# Design review: a nanobody against UPF0201 protein CSUB_C1074

A histidine on a strand, with aliphatic side chains and a glutamate nearby, marks this site on UPF0201 protein CSUB_C1074 from Caldiarchaeum subterraneum. The binder is a 126-residue nanobody. All structures and outcomes here are computed predictions, not experimental measurements.

Target sequence: MNLSATVTAPVNFTEDEEKVAKALLNIFPKAVLIQKGDGKVVAHVEGTAGFEKLRMIIRSRRIRNTVRALLNKGLRDNTVTFYLNKQAASVGKVSFFEEGEVMALGPITVVVETDEPKKFIEWLTE

Starting binder: QVQLQESGGGLVQAGGSLRLSCAASGSTLRFKIVGWYRQAPGKEREFVAGIISGDYTKYADSVKGRFTISRDNAKNTVYLQMNSLKPEDTAVYYCAVPNPRSRYLDSPEADDYYYWGQGTQVTVSS

Backbone model:
């Protein structure tokens, strides 16, 4: 399954850029850091290997059905968009937000591009 | 495994423009990071520009506003449009795809972490 993702998190004035980057890498340990600066951290995730840790966390927390529904809501054409809690990620935990929810420090935004979006959602939440 | 071929280099007067092409075979560039790097004689290889999923781009400070990276997925090709060229831009230009063990787009320190093209010479005369 061919896919990639852009993972972005804002770095607010009161936040430590390296800690925000570490929060991203806690959930996506194989991500490549593209940018740290200009008020954000941007990373790239390639392939299903880059999602293995997220998949295991979803499985271990027994939240697969809830996550599947949320990912399907974020599906548009060949893109799946979802949002993670940055503070939870800083301690290696996963908490999802719906689009438009107010978050004081902003979310980790994950934009997945793939030619098989429904297969990706099924695989991630299996 | 991806194979990369650069083209479009040459001799140009200062202030002129060139467009470099990076054509890929063996794998699609659509889901990959692709970077342009350059090496002037007697200097270390340095990052120039990169592109990832969602057409997110990054530029070295020395080329911002003058160079534009873009992608044509139908042709499996990444371009570097170089405008307002300066003698300091004279170098061999390489396109590269970081492998999953690469940590940072702008730090191509080990060949084991990148798939490289053979390079194309750009010479800017005063």
């Amino acid at each position: 399954m061919n896919l990639s993702a852009t993972v972005t998190a804002p770095v607010n004035f009161t936040e430590d850029e390296e800690k925000v980057a570490k929060a991203l890498l806690n959930i996506f340990p194989k991500a490549v850091l593209i940018q740290k600066g200009d008020g954000k951290v941007v990373a790239h995730v390639e392939g299903t290997a880059g999602f293995e840790k997220l998949r295991m966390i979803i499985r271990s927390r027994r939240i697969r059905n809830t996550v599947r529904a949320l990912l399907n809501k974020g599906l548009r054409d060949n893109t799946v968009t979802f949002y993670l809690n940055k503070q939870a990620a800083s301690v290696g935990k996963v908490s999802f937000f719906e689009e438009g929810e107010v978050m004081a420090l902003g979310p980790i935004t994950v934009v997945v591009e793939t030619d098989e979006p429904k297969k990706f959602i099924e695989w991630l939440t299996e | 495994q991806v194979q990369l071929q650069e083209s479009g280099g040459g001799l140009v007067q200062a202030g002129g423009s060139l467009r470099l092409s990076c054509a890929a075979s063996g794998s699609t560039l659509r889901f990959k990071i692709v970077g342009w790097y350059r090496q002037a004689p007697g200097k270390e290889r340095e990052f120039v520009a990169g592109i990832i999923s969602g057409d997110y781009t990054k530029y070295a400070d020395s080329v911002k506003g003058r160079f534009t990276i873009s992608r044509d997925n139908a042709k499996n090709t990444v371009y570097l449009q170089m405008n307002s060229l300066k003698p300091e831009d004279t170098a061999v230009y390489y396109c590269a795809v970081p492998n999953p063990r690469s940590r940072y787009l702008d730090s191509p320190e080990a060949d084991d972490y990148y798939y490289w093209g053979q390079g194309t010479q750009v010479t800017v005369s005063s």

Numbering is sequential along each chain and follows no antibody scheme. The histidine is target H44, initially met by binder I33 in CDR1 and I52 in CDR2, while CDR3 lies against target L33 and I34. Each step modifies the template, meaning the best design so far.

## Step 1: K to R at position 32, K to I at position 58

Against the starting template, this pair likely wins on binding. Binder R32 keeps the lysine's salt bridge with target E46. Position 58 trades a hydrogen bond to the backbone of target I34 for packing against I34 and Q35, and binder S53 gains contact with target S4. Both changes carry forward, and neither can be credited alone.

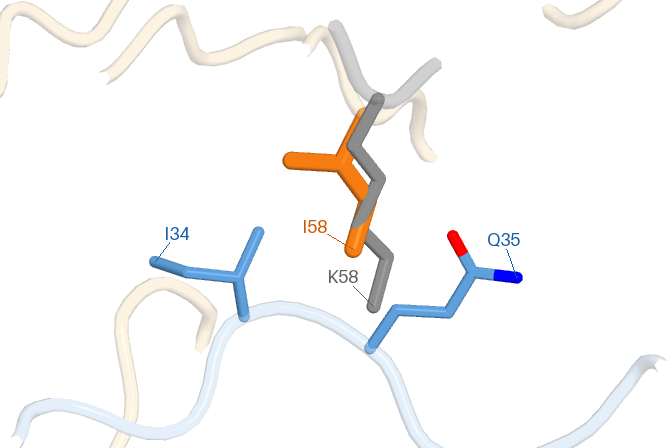
K to I at position 58 beside target I34 and Q35, with the old side chain gray, the new one orange and target residues blue. Each close-up shows one of several predicted models, with close polar atoms joined by dashes; the text counts only contacts that most of the models share.

## Step 2: I to A at position 52

Computationally, the binder carrying A52 compares favorably with the template. Isoleucine touches target I34 and H44, whereas alanine keeps only H44. Binder S53 gains a hydrogen bond to the backbone of target A5, and binder Y56 gains one to target K40, although binder F31, I33 and I58 each lose some packing. A smaller residue may let CDR2 settle better against the strands. A52 joins the template.

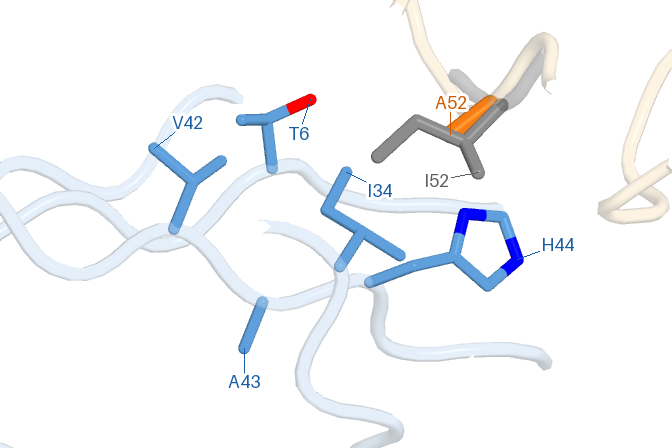
I to A at position 52, with target I34, V42 and H44.

## Step 3: Y to N at position 104

The predicted grip of the N104 variant neither tightens nor loosens. The CDR3 tyrosine rests against target L33, while asparagine only grazes target V32 and L33. The ring's packing therefore seems dispensable. The template keeps Y104.

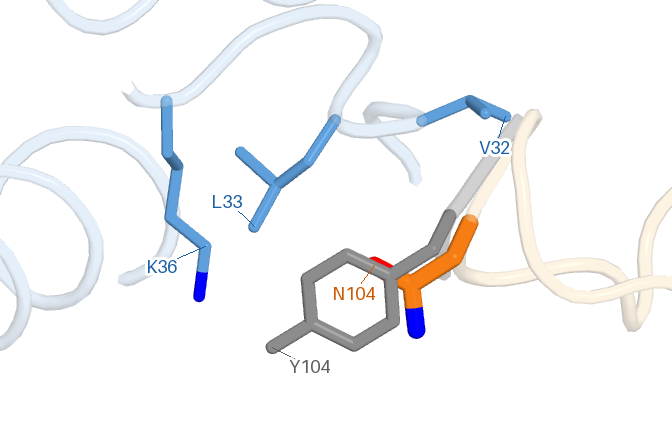
Y to N at position 104, with target V32, L33 and K36.

## Step 4: G to S at position 54

With S54 in place, the modelled binder appears to underperform the template by a wide margin. Glycine makes only glancing contact with target E113, and the variant has no reliable placement. This part of CDR2 may need glycine's small size or backbone freedom. G54 stays.

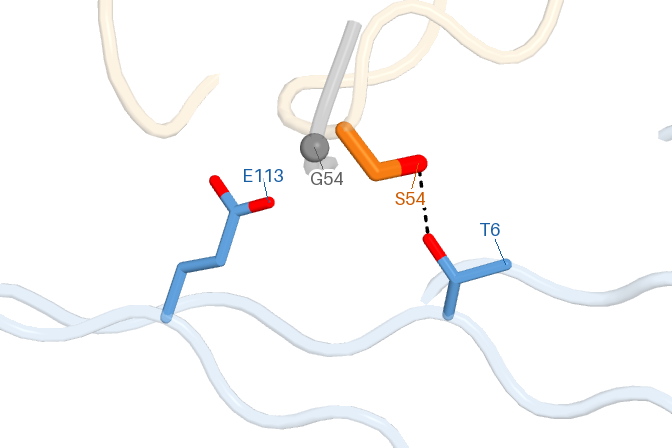
G to S at position 54, with target T6 and E113.

## Step 5: S to D at position 102

The D102 variant is predicted to bind less strongly than the template. The CDR3 serine brushes target A31 and V32, while aspartate finds no lasting contact. Binder Y104 gains packing and a hydrogen bond with target K36, but hydrogen bonds from binder Y56 to target K40 and from binder L105 to target L33 disappear. The cost may come from a shifted loop. S102 remains.

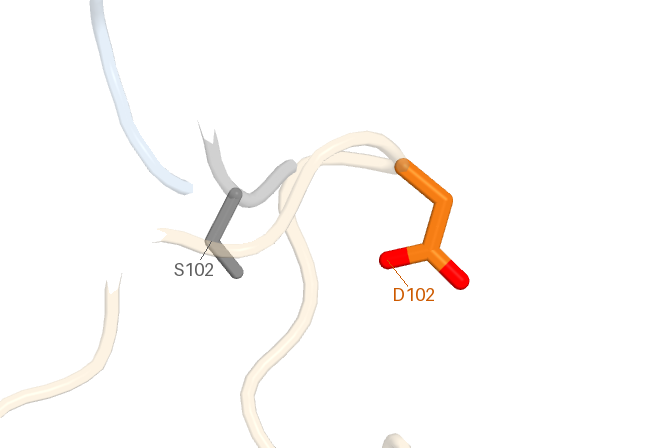
S to D at position 102, with the old binder laid onto the new pose and no target residue close enough to draw.

## Step 6: R to L at position 32, A to T at position 52

Once these changes are made, the binder is expected to hold the target far more loosely. In the template, R32 pairs with target E46 and A52 sits against target H44, but the variant cannot be positioned with confidence. Lost charge, added bulk or both could be responsible. Neither change is kept.

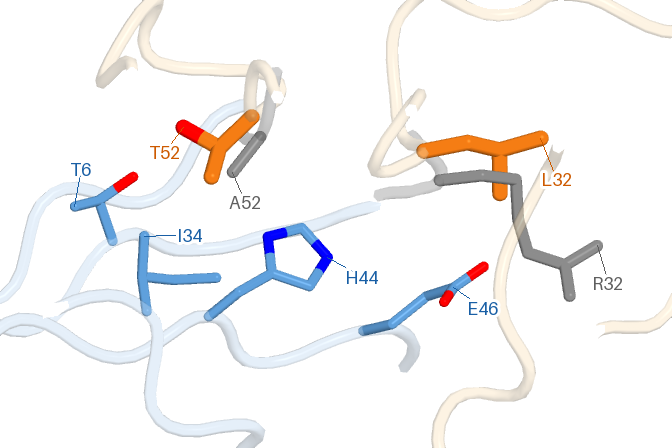
R to L at position 32 and A to T at position 52, with target T6, I34, H44 and E46.

## Step 7: R to G at position 103

Against the template, G103 likely ties on binding. Arginine hydrogen-bonds to the backbone of target P29 and pairs backbone to backbone with target L33, while glycine merely skims target V32 and L33. These CDR3 bonds apparently bring little net benefit. The template retains R103.

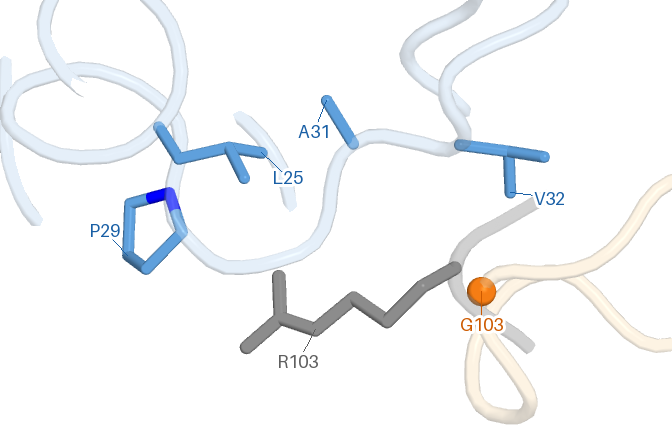
R to G at position 103, with target P29, A31 and V32.

## Step 8: R to F at position 32

Computationally, the binder carrying F32 compares unfavorably with the template. The ring lies against target E46 but cannot replace arginine's salt bridge. Binder I33 regains target V32, while binder Y56 loses its bond to target K40. The result suggests that the glutamate is better served by a positive partner than by a nonpolar one. R32 stays.

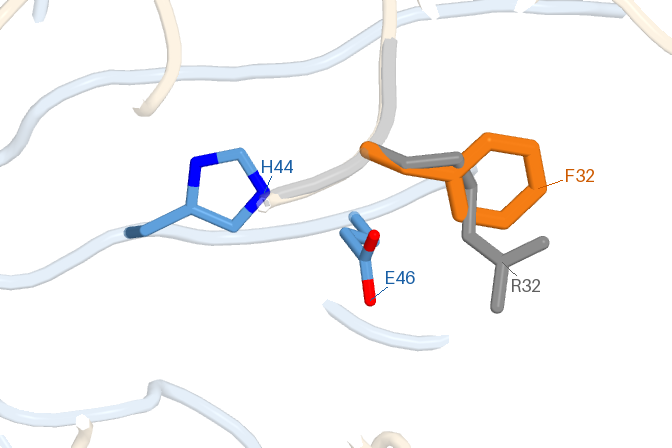
R to F at position 32, with target H44 and E46.

## Step 9: R to Y at position 30, R to E at position 103

The predicted grip of this variant loosens sharply. Binder R30 in CDR1 forms a salt bridge with target D115, and binder R103 bonds to the target backbone at P29 and L33. The variant yields no trustworthy pose. Tyrosine removes a charge pair and glutamate reverses a CDR3 charge. Tolerance of glycine at 103 does not imply tolerance of glutamate, so the cause is unresolved. Both arginines remain.

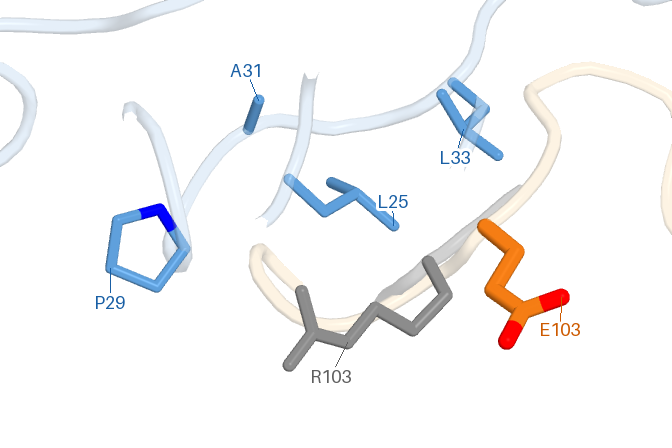
R to E at position 103, with target P29, A31 and L33.

## Step 10: F to L at position 31

With L31 in place, the modelled binder falls far short of the template. The CDR1 phenylalanine covers target N2, L3, S4 and T114, while the leucine variant's placement is uncertain. Hydrophobicity alone seems insufficient, perhaps because a broad, flat ring is needed to span both segments of the target. F31 is retained.

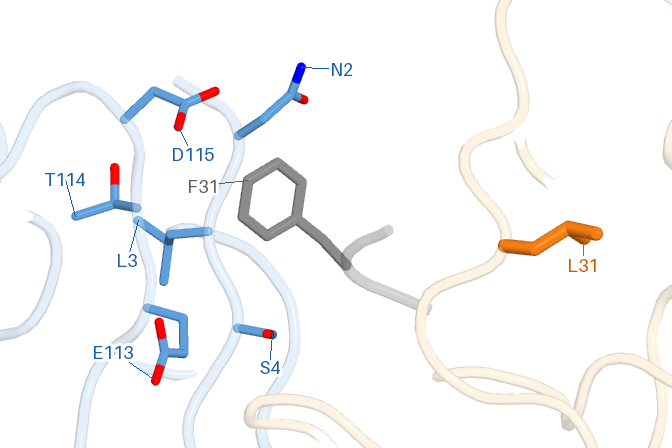
F to L at position 31, with the variant laid onto the earlier design's pose beside target N2, L3, S4 and T114.

## Step 11: F to T at position 31, I to T at position 33

The double threonine variant is predicted to bind much less strongly than the template. Small polar side chains replace the ring over the target's N-terminal patch and the isoleucine against target H44, and no dependable pose emerges. Losing the ring could suffice, given step 10, but the effect of T33 is not isolated. Both changes are dropped.

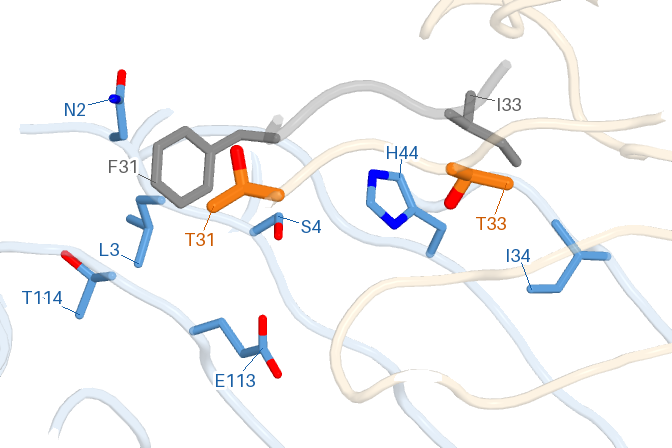
F to T at position 31 and I to T at position 33, with target N2, L3, S4, I34 and H44.

## Step 12: F to N at position 31

Once N31 is introduced, the binder is expected to hold the target far more loosely. The phenylalanine's packing on target N2, L3, S4 and T114 gives way to a poorly defined complex. Polar and aliphatic replacements both fare badly, which points to the ring's size and shape. F31 stays.

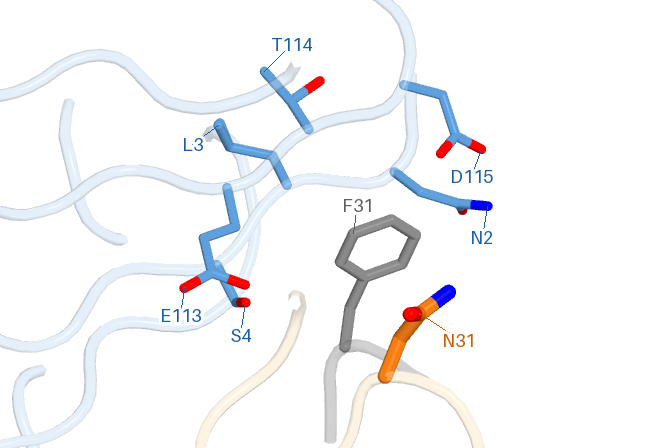
F to N at position 31, with target N2, L3, S4 and T114.

## Step 13: I to L at position 33

Against the template, leucine here likely wins on binding. Binder I33 touches only target H44, whereas binder L33 reaches target V32, I34 and H44, and its backbone hydrogen-bonds to H44 and E46. Binder I58 shifts from target Q35 to I34, and binder S53 loses its backbone bond to target T6. Moving the branch point outward probably suits this surface better. The leucine carries forward.

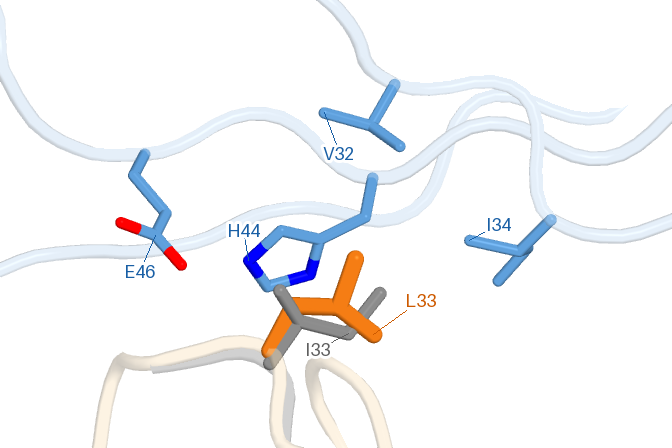
I to L at position 33, with target V32, I34, H44 and E46.

## Step 14: P to S at position 100

Computationally, the binder carrying S100 compares favorably with the template. Neither residue touches the target consistently, so contacts do not explain the gain. Releasing proline's backbone constraint may help CDR3. S100 joins the template.

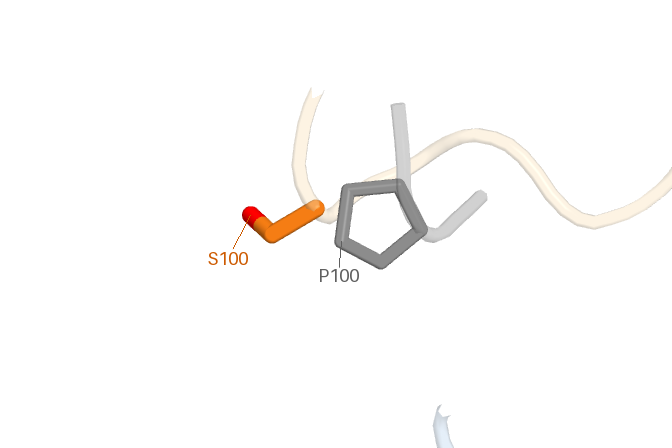
P to S at position 100, with no target residue close enough to draw.

## Step 15: Y to R at position 56

The predicted grip of the R56 variant loosens. The CDR2 tyrosine lies across target I34 and V42 and hydrogen-bonds to target Q35 and K40. Arginine keeps only the V42 contact and puts a positive charge near K40, which is probably repulsive. New packing between binder R32 and target E46 does not make up the difference. Y56 remains.

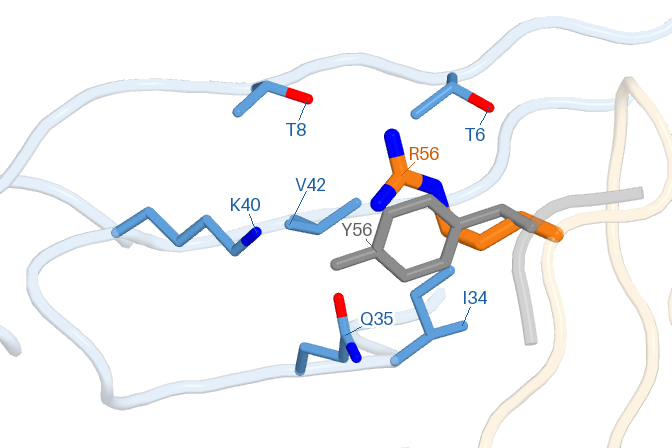
Y to R at position 56, with target I34, Q35, K40 and V42.

## The resulting design

The best design is the template from step 14, carrying R32, L33, A52, I58 and S100. It is predicted to bind far better than the starting binder, and its interface is modelled with confidence.

Final binder: QVQLQESGGGLVQAGGSLRLSCAASGSTLRFRLVGWYRQAPGKEREFVAGIASGDYTIYADSVKGRFTISRDNAKNTVYLQMNSLKPEDTAVYYCAVPNSRSRYLDSPEADDYYYWGQGTQVTVSS

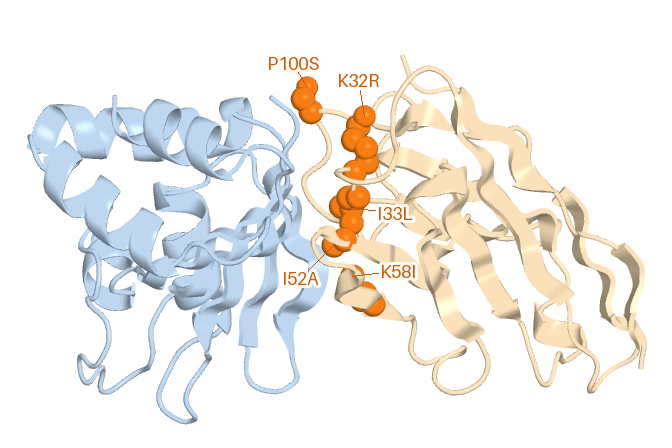
The whole final complex, with the target pale blue, the binder pale orange and side chains that differ from the start as orange spheres.

## What this target wants

In CDR1, the predictions favor phenylalanine at 31 over the target's N-terminal patch, a positive side chain at 32 facing target E46, and leucine at 33 across target V32, I34 and H44. Binder R30 pairs with target D115, though its contribution is not tested alone.

In CDR2, they favor small residues, alanine at 52 and glycine at 54, around the hydrogen-bonding S53. Tyrosine at 56 supplies both packing and polar bonds, and binder I58 adds contact with target I34. CDR3 pairs its backbone with target L33, tolerates glycine at 103 or asparagine at 104, and does better with serine than proline at 100.

The predictions argue against removing the ring at 31, losing the charge at 32, enlarging 52 or 54, placing aspartate at 102, or directing a positive charge from 56 toward target K40.